Student: The target is the bacterial outer membrane lipoprotein Blc.

Target sequence: MKKLLFLCVLVLAGCVGRPENIVPVSNFDTTRYLGKWYEIARLDHSFERGLSHVTADYSLRQDGGLKVLNRGYKDADAVWKDAEGKAYFVDKKDVGYLKVSFFGPFYGSYIVFDLDQQNYSYSMISGPDKSYFWLLSRTPTMDPALQQRLIEKAAGLGFDTSKLIYVKQN

Starting binder: DEEEEEVEERAEELEERFEELMEEARQAGDDDVEDQLRYARLSMRSSMQEILQSGSGEERIRRLKEFLDEAEEFLDEFQEEFRSRQ

Modelled complex:
């Protein structure tokens, strides 16, 4: 019992990297999720700081995972930045709970907790805790009323929407 | 068992290294590095939890050792780059 105390805590702690009250969507269809998404809003972190025109492009890998190509424009330096990573489902492929890595064996959670099930036109994603949030859209702009409703939903789930960066996509 | 104790000790040491580097970044006022380390630490914990919840005992230990090798190498490189910019 005592020889794996730290690792035993990880086993007993439940789902590390899944924030409280964030439930991955069911009936997730990978094929419909592929392709380009525009980032409409984010909670800012070092890997996106100062970026505009941010997009994510998802495609299939031969191993059953997803290729992730993130792209953004660094206004201060007038250059485009990109990052390529890979994502795998944490559980079943019809549950919107993935893990993403851009380096080595480190995978951070990618939890689709709100998704337009009819048209796959928008997606809200949580990372490992509630300081990680993205609102994605198939188009560079969204209907303002819809956007406001989604942001209010995220606020109700405990994301700090007062700190959102609304991404310039024009 | 000796291998289980090795893996536990290495995991605990790695956590302590993250804490130390995050404190160094905070004291240096380097919010970006602190943020990067915080995300990597969360990702490391999630990865180890997945390994611990899967596979057989021997396969689990092998995967943990492989993961720890890569995590230690990452943190060695990160630490060297961060401290060279100080």
């Amino acid at each position: 019992m005592k020889k794996l105390l730290f690792l035993c805590v990880l086993v007993l702690a439940g789902c590390v990297g899944r924030p409280e009250n964030i439930v991955p969507v069911s009936n997730f269809d990978t094929t419909r999720y592929l392709g380009k998404w525009y980032e409409i809003a984010r909670l800012d972190h070092s890997f996106e700081r100062g970026l505009s025109h941010v997009t994510a492009d998802y495609s299939l890998r031969q191993d059953g995972g997803l290729k992730v190509l993130n792209r953004g424009y660094k206004d201060a330096d007038a250059v485009w930045k990109d990052a390529e990573g890979k994502a795998y489902f944490v559980d079943k492929k019809d549950v919107g709970y993935l893990k993403v890595s851009f380096f080595g064996p480190f995978y951070g959670s990618y939890i689709v907790f709100d998704l337009d099930q009819q048209n796959y036109s928008y997606s809200m994603i949580s990372g490992p805790d509630k300081s990680y949030f993205w609102l994605l859209s198939r188009t560079p702009t969204m209907d303002p009323a819809l956007q406001q409703r989604l942001i209010e939903k995220a606020a109700g789930l405990g994301f700090d929407t007062s700190k959102l960066i609304y991404v310039k996509q024009n | 068992d000796e291998e289980e104790e090795e893996v536990e000790e290495r995991a605990e040491e790695l956590e302590e290294r993250f804490e130390e580097l995050m404190e160094e970044a905070r004291q240096a006022g380097d919010d970006d590095v602190e943020d990067q380390l915080r995300y990597a630490r969360l990702s490391m914990r999630s990865s180890m939890q997945e390994i611990l919840q899967s596979g057989s005992g021997e396969e689990r230990i092998r995967r943990l050792k492989e993961f720890l090798d890569e995590a230690e190498e990452f943190l060695d490189e990160f630490q060297e780059e961060f401290r060279s910019r100080q």

All structures and binding effects here are computed predictions, not experimental findings.

The first trial puts leucine in place of binder Ala40, which only grazes target Phe106. What is the consequence for binding?

Tutor: Enhanced binding is predicted, and this becomes the template, the design that further edits build on. Leu40, in helix 2, rests against Phe106. Its longer nonpolar side chain probably covers ring surface that alanine could hardly reach.

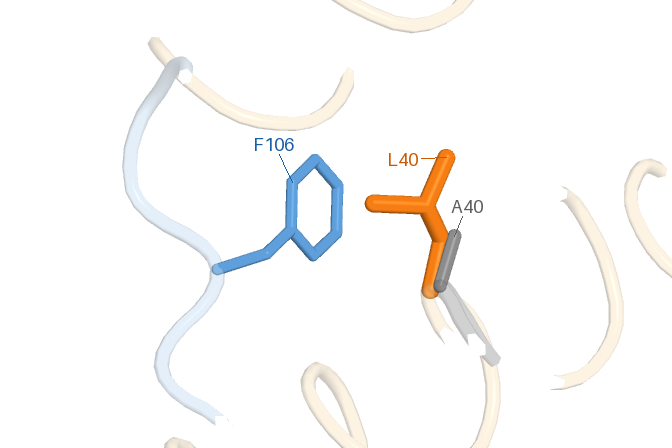
Leucine (orange) in place of binder Ala40 (gray), beside target Phe106 (blue). Each close-up shows one of several predicted models, with close polar atoms joined by dashes; a bond that most other predictions lack is treated as absent in the text.

Student: Next come glutamate in place of Asp35 and aspartate in place of Glu70. Asp35 hydrogen-bonds to target His45 and Ser46, while Glu70 touches target Pro105. Does this make a better binder?

Tutor: No, a far worse one is predicted, so the template stays. Glu35 gains a salt bridge to target Arg49 but loses the side-chain hydrogen bonds to His45 and Ser46. Asp70 still touches Pro105. The contacts point toward position 35, though this trial cannot separate the edits.

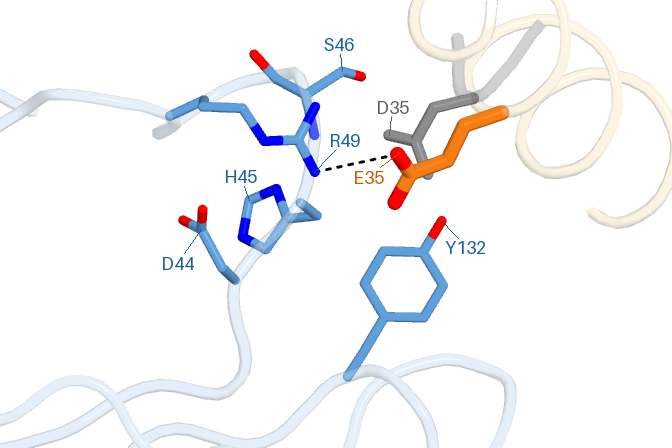
Glutamate in place of binder Asp35, with target His45, Ser46 and Arg49.

Student: Take glutamate in place of Gln53, which skims target Gly14, and tyrosine in place of Phe67, which meets target Pro105 from helix 3. This variant and the template bind about equally: true or false?

Tutor: True, as modelled, and neither edit is kept. Glu53 makes no lasting target contact, and Tyr67 meets Pro105 as before, so its hydroxyl seems to add little.

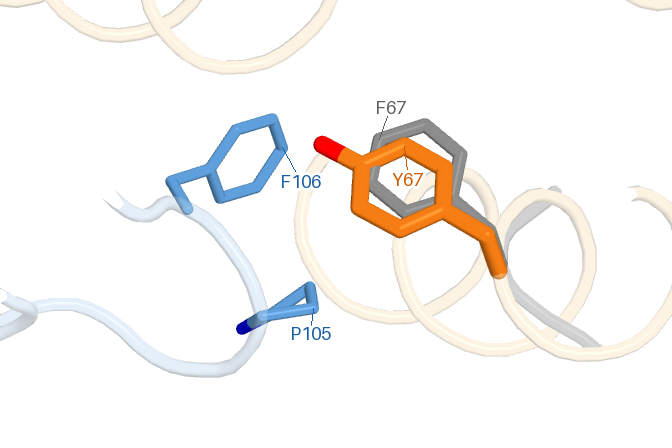
Tyrosine in place of binder Phe67, with target Pro105 and Phe106.

Student: Binder Tyr39 lies against target Pro128 and Tyr132. How would phenylalanine in place of Tyr39, plus tryptophan in place of Phe67 beside target Pro105, change the interaction?

Tutor: It is predicted to change little, and the template stands. Phe39 keeps those neighbours and also meets target Phe47 and Gly108. Trp67 hydrogen-bonds to the Pro105 backbone and reaches target Phe106, which binder Met44 no longer touches. Both positions appear to tolerate another aromatic ring.

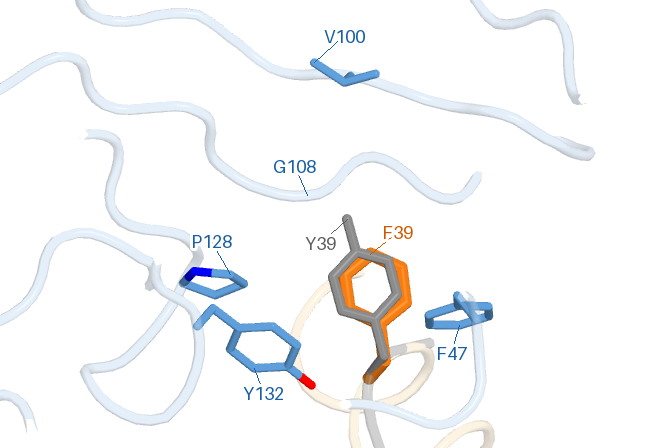
Phenylalanine in place of binder Tyr39, among target Phe47, Gly108, Pro128 and Tyr132.

Student: Would glutamate in place of Asp35 alone, at the contact with target His45 and Ser46, hurt how the binder sticks?

Tutor: Yes, it's predicted to hurt badly, and it is dropped. Glu35 reaches target Arg49 and still bonds to the Ser46 backbone, but loses its close fit with His45 and Ser46. The charge is unchanged, so the extra methylene probably carries the carboxylate too far for this loop.

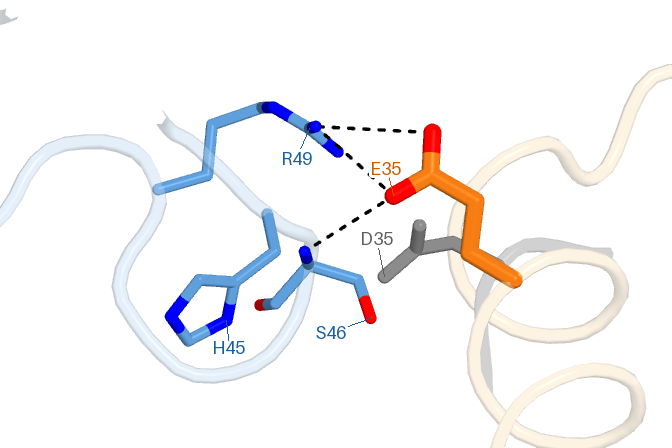
Glutamate in place of binder Asp35, near target His45, Ser46 and Arg49.

Student: Now glutamate in place of Asp35 comes with alanine in place of Glu8, a helix 1 residue touching target Leu5, Phe6 and Leu7. Is this a stronger binder?

Tutor: No, it is expected to be much weaker, and both edits are discarded. Ala8 has no stable target contact. Glu35 does hydrogen-bond to target His45 this time, yet still misses the Ser46 side chain. That loss is shared by all three Glu35 variants, making it the likelier explanation.

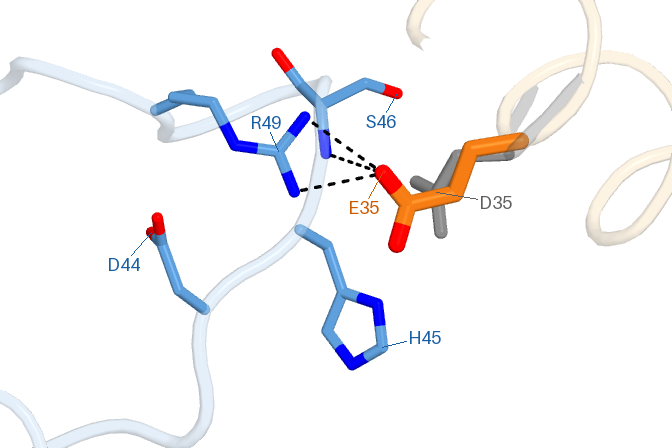
Glutamate in place of binder Asp35, with target Asp44, His45, Ser46 and Arg49.

Student: Consider aspartate in place of Glu8, by the same target stretch, and methionine in place of Ser43, which sits against target Phe106 and Tyr107. Summarise the effect on binding.

Tutor: Sharply reduced binding is predicted, so the template holds. Asp8 retains hydrogen bonds to the backbone of target Phe6 and Leu7, and Met43 adds target Gly108 to its neighbours. Binder Ser46 loses its bond to the Tyr107 backbone. Methionine may crowd that loop, but the contacts don't clearly explain so large a drop, and neither edit is isolated.

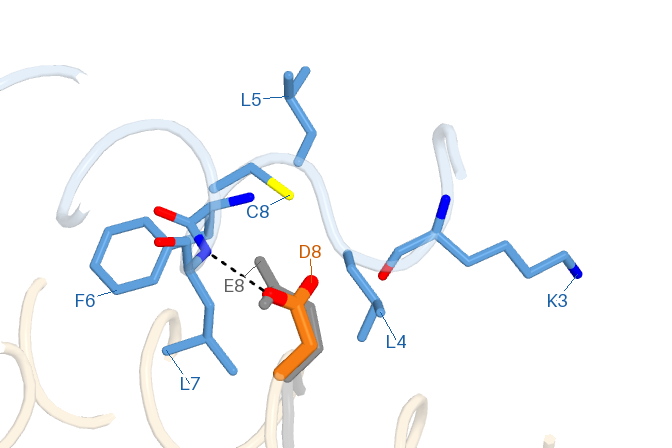
Aspartate in place of binder Glu8, along target Lys3 to Cys8.

Student: Binder Ser47 hydrogen-bonds to the target backbone at Tyr107, and binder Gln49 does so at Leu10, Gly14 and Val16. Do asparagine in place of Ser47 and valine in place of Gln49 make a better binder?

Tutor: Yes, they are predicted to, and both enter the template. Asn47 keeps the backbone bond and also nestles against Tyr107, while Val49 has no persistent target contact. A closer fit at Tyr107 may help, and glutamine's bonds seem dispensable, but the credit belongs to the pair.

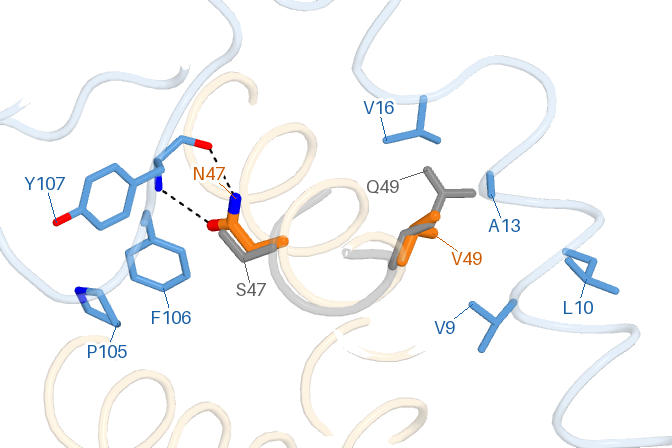
Asparagine in place of binder Ser47 and valine in place of Gln49, with target Leu10, Val16 and Tyr107.

Student: Binder Phe18 touches target Phe106, and binder Tyr39 now sits among target Phe47, Gly108, Pro128 and Tyr132. With methionine in place of Phe18 and isoleucine in place of Tyr39, binding stays about equal: true or false?

Tutor: False; predicted binding is far worse, and the edits are dropped. No reliable bound arrangement emerges, so the new contacts are unknown. Losing aromatic surface is a plausible cause, since short, branched isoleucine cannot cover what a flat ring does, but either edit could be responsible.

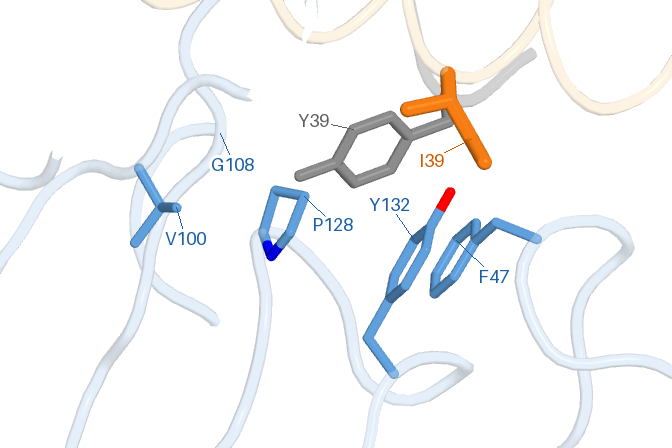
Isoleucine in place of binder Tyr39, with target Phe47, Gly108, Pro128 and Tyr132.

Student: How would tryptophan in place of Ala71, which touches target Phe106 from helix 3, change the interaction?

Tutor: It is predicted to weaken it greatly, so alanine stays. Trp71 still meets Phe106, but binder Phe18 loses that ring, and binder Arg38 loses its salt bridge to target Asp129. The bulky indole probably lacks room and shifts the surrounding interface.

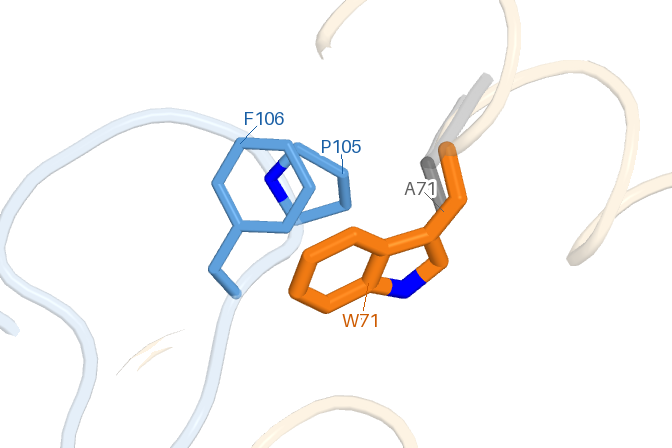
Tryptophan in place of binder Ala71, beside target Pro105 and Phe106.

Student: Binder Glu8 now touches target Leu4, and binder Phe74 lies along target Phe103 through Phe106. Would leucine in place of Glu8 and tryptophan in place of Phe74 hurt?

Tutor: No, no real effect is predicted, and the template is unchanged. Leu8 meets target Leu7. Trp74 keeps Phe103 and Phe106 while giving up the residues between them, which suggests that covering those rings matters most there.

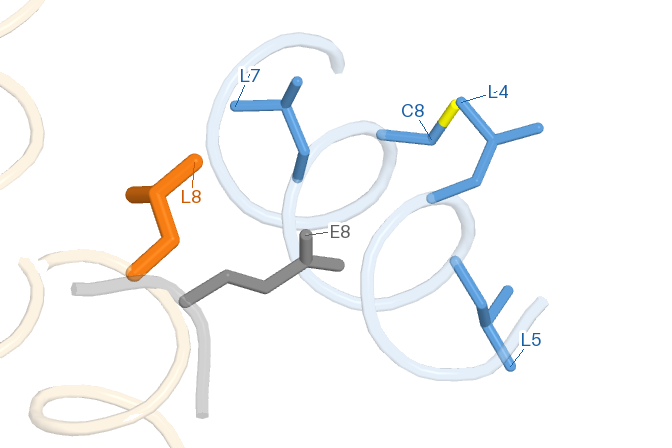
Leucine in place of binder Glu8, with target Leu4, Leu5, Leu7 and Cys8.

Student: Binder Val49 has no regular partner on the target. Is the variant with alanine in place of Val49 a stronger binder?

Tutor: No, it is modelled to bind about as well, and valine stays. Ala49 picks up target Val16, but contact with that stretch appears to be worth little.

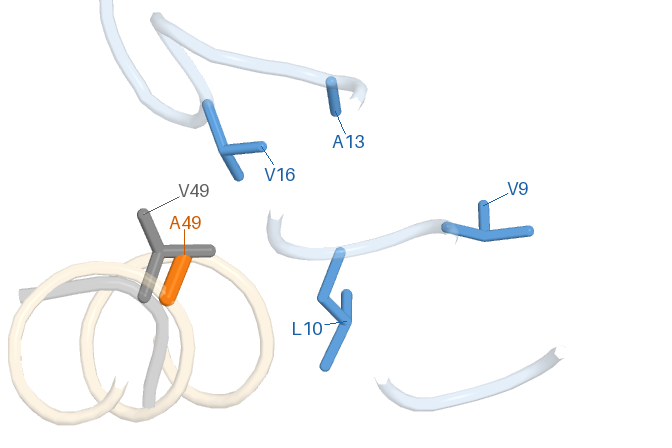
Alanine in place of binder Val49, near target Val9, Leu10, Ala13 and Val16.

Student: What follows for binding from serine in place of Gln36, which only brushes target Ser46?

Tutor: Essentially unaltered binding is predicted, so the edit is not kept. Ser36 gains a hydrogen bond to that serine. Such a bond may simply replace one to water, for little net gain.

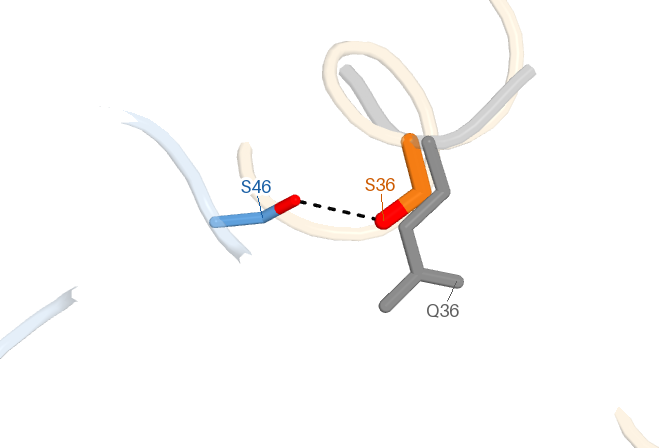
Serine in place of binder Gln36, beside target Ser46.

Student: Binder Glu50 forms a salt bridge with target Lys99. Does lysine in place of Glu50 make a better binder?

Tutor: No, a worse one by prediction, and glutamate stays. Lys50 touches target Val90, but the salt bridge is gone. Putting a positive charge near Lys99 probably turns attraction into repulsion.

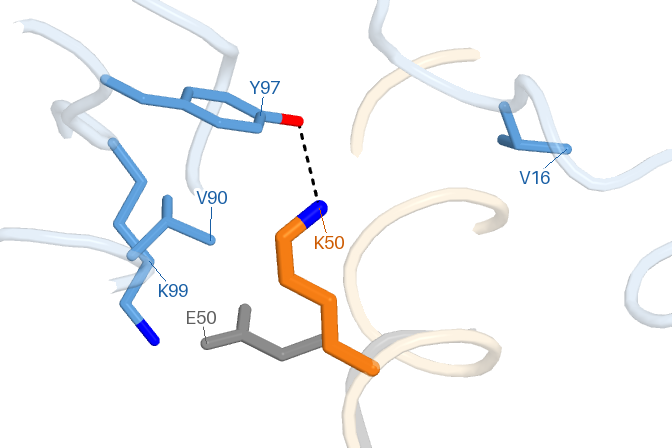
Lysine in place of binder Glu50, with target Val90 and Lys99.

Student: Take leucine in place of Gln36, at the edge of target Ser46, and tyrosine in place of Phe67, now against target Pro105 and Phe106. This binds about as well as the template: true or false?

Tutor: False; the variant is predicted to bind better and becomes the template. Leu36 reaches target Phe103, Tyr67 keeps only Pro105, and the backbone of binder Asp32 gains a hydrogen bond to target Ser46. Burying Phe103 is the likelier reason, since polar serine at 36 and the earlier pair containing Tyr67 changed little. Still, neither edit appears alone.

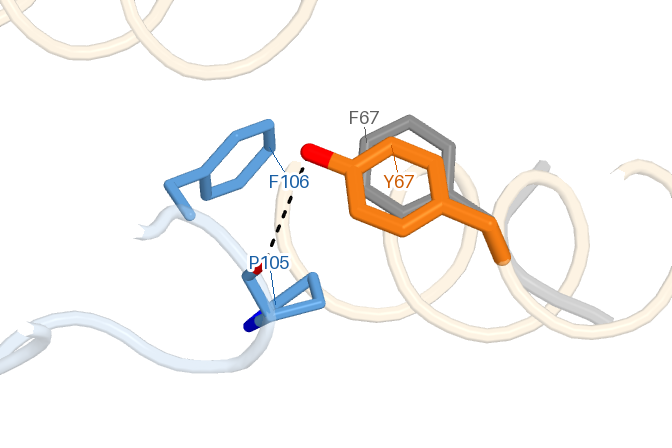
Tyrosine in place of binder Phe67, next to target Pro105 and Phe106.

Student: Which design is best overall?

Tutor: That latest template, carrying Leu36, Leu40, Asn47, Val49 and Tyr67. It is predicted to bind far better than the start, with a confidently modelled interface.

Final binder: DEEEEEVEERAEELEERFEELMEEARQAGDDDVEDLLRYLRLSMRSNMVEILQSGSGEERIRRLKEYLDEAEEFLDEFQEEFRSRQ

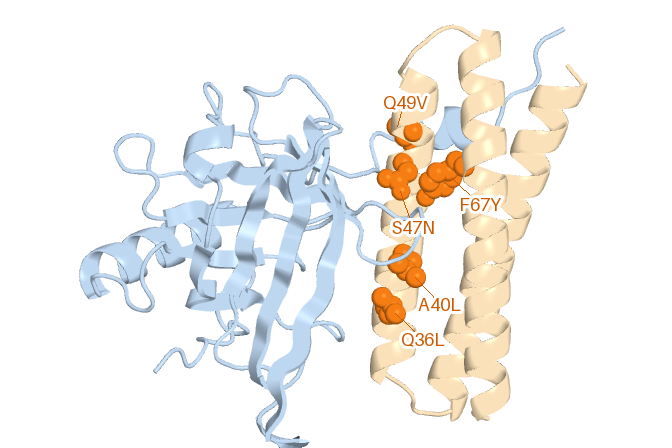
The whole final complex, with the target pale blue, the binder pale orange and side chains that differ from the start as orange spheres.

Student: So what does this target want from a binder?

Tutor: The predictions favor a nonpolar cradle for the target loop from Phe103 to Phe106. Leucine at binder position 40 has the clearest support, alongside Phe18, Leu36, Met44, aromatic rings at 67 and 74, and a small alanine at 71. They also favor an aromatic ring at 39, facing target Pro128 and Tyr132.

Polar contacts from helix 2 flank that core. Binder Asp35 fits target His45 and Ser46, binder Asn47 meets the target Tyr107 backbone, and binder Glu50 pairs with target Lys99. Positions 8 and 49 look more forgiving.

The predictions argue against lengthening Asp35, putting tryptophan at 71 or reversing the charge at 50. Methionine at 43 and removing the rings at 18 and 39 also look risky, though that evidence comes only from paired edits.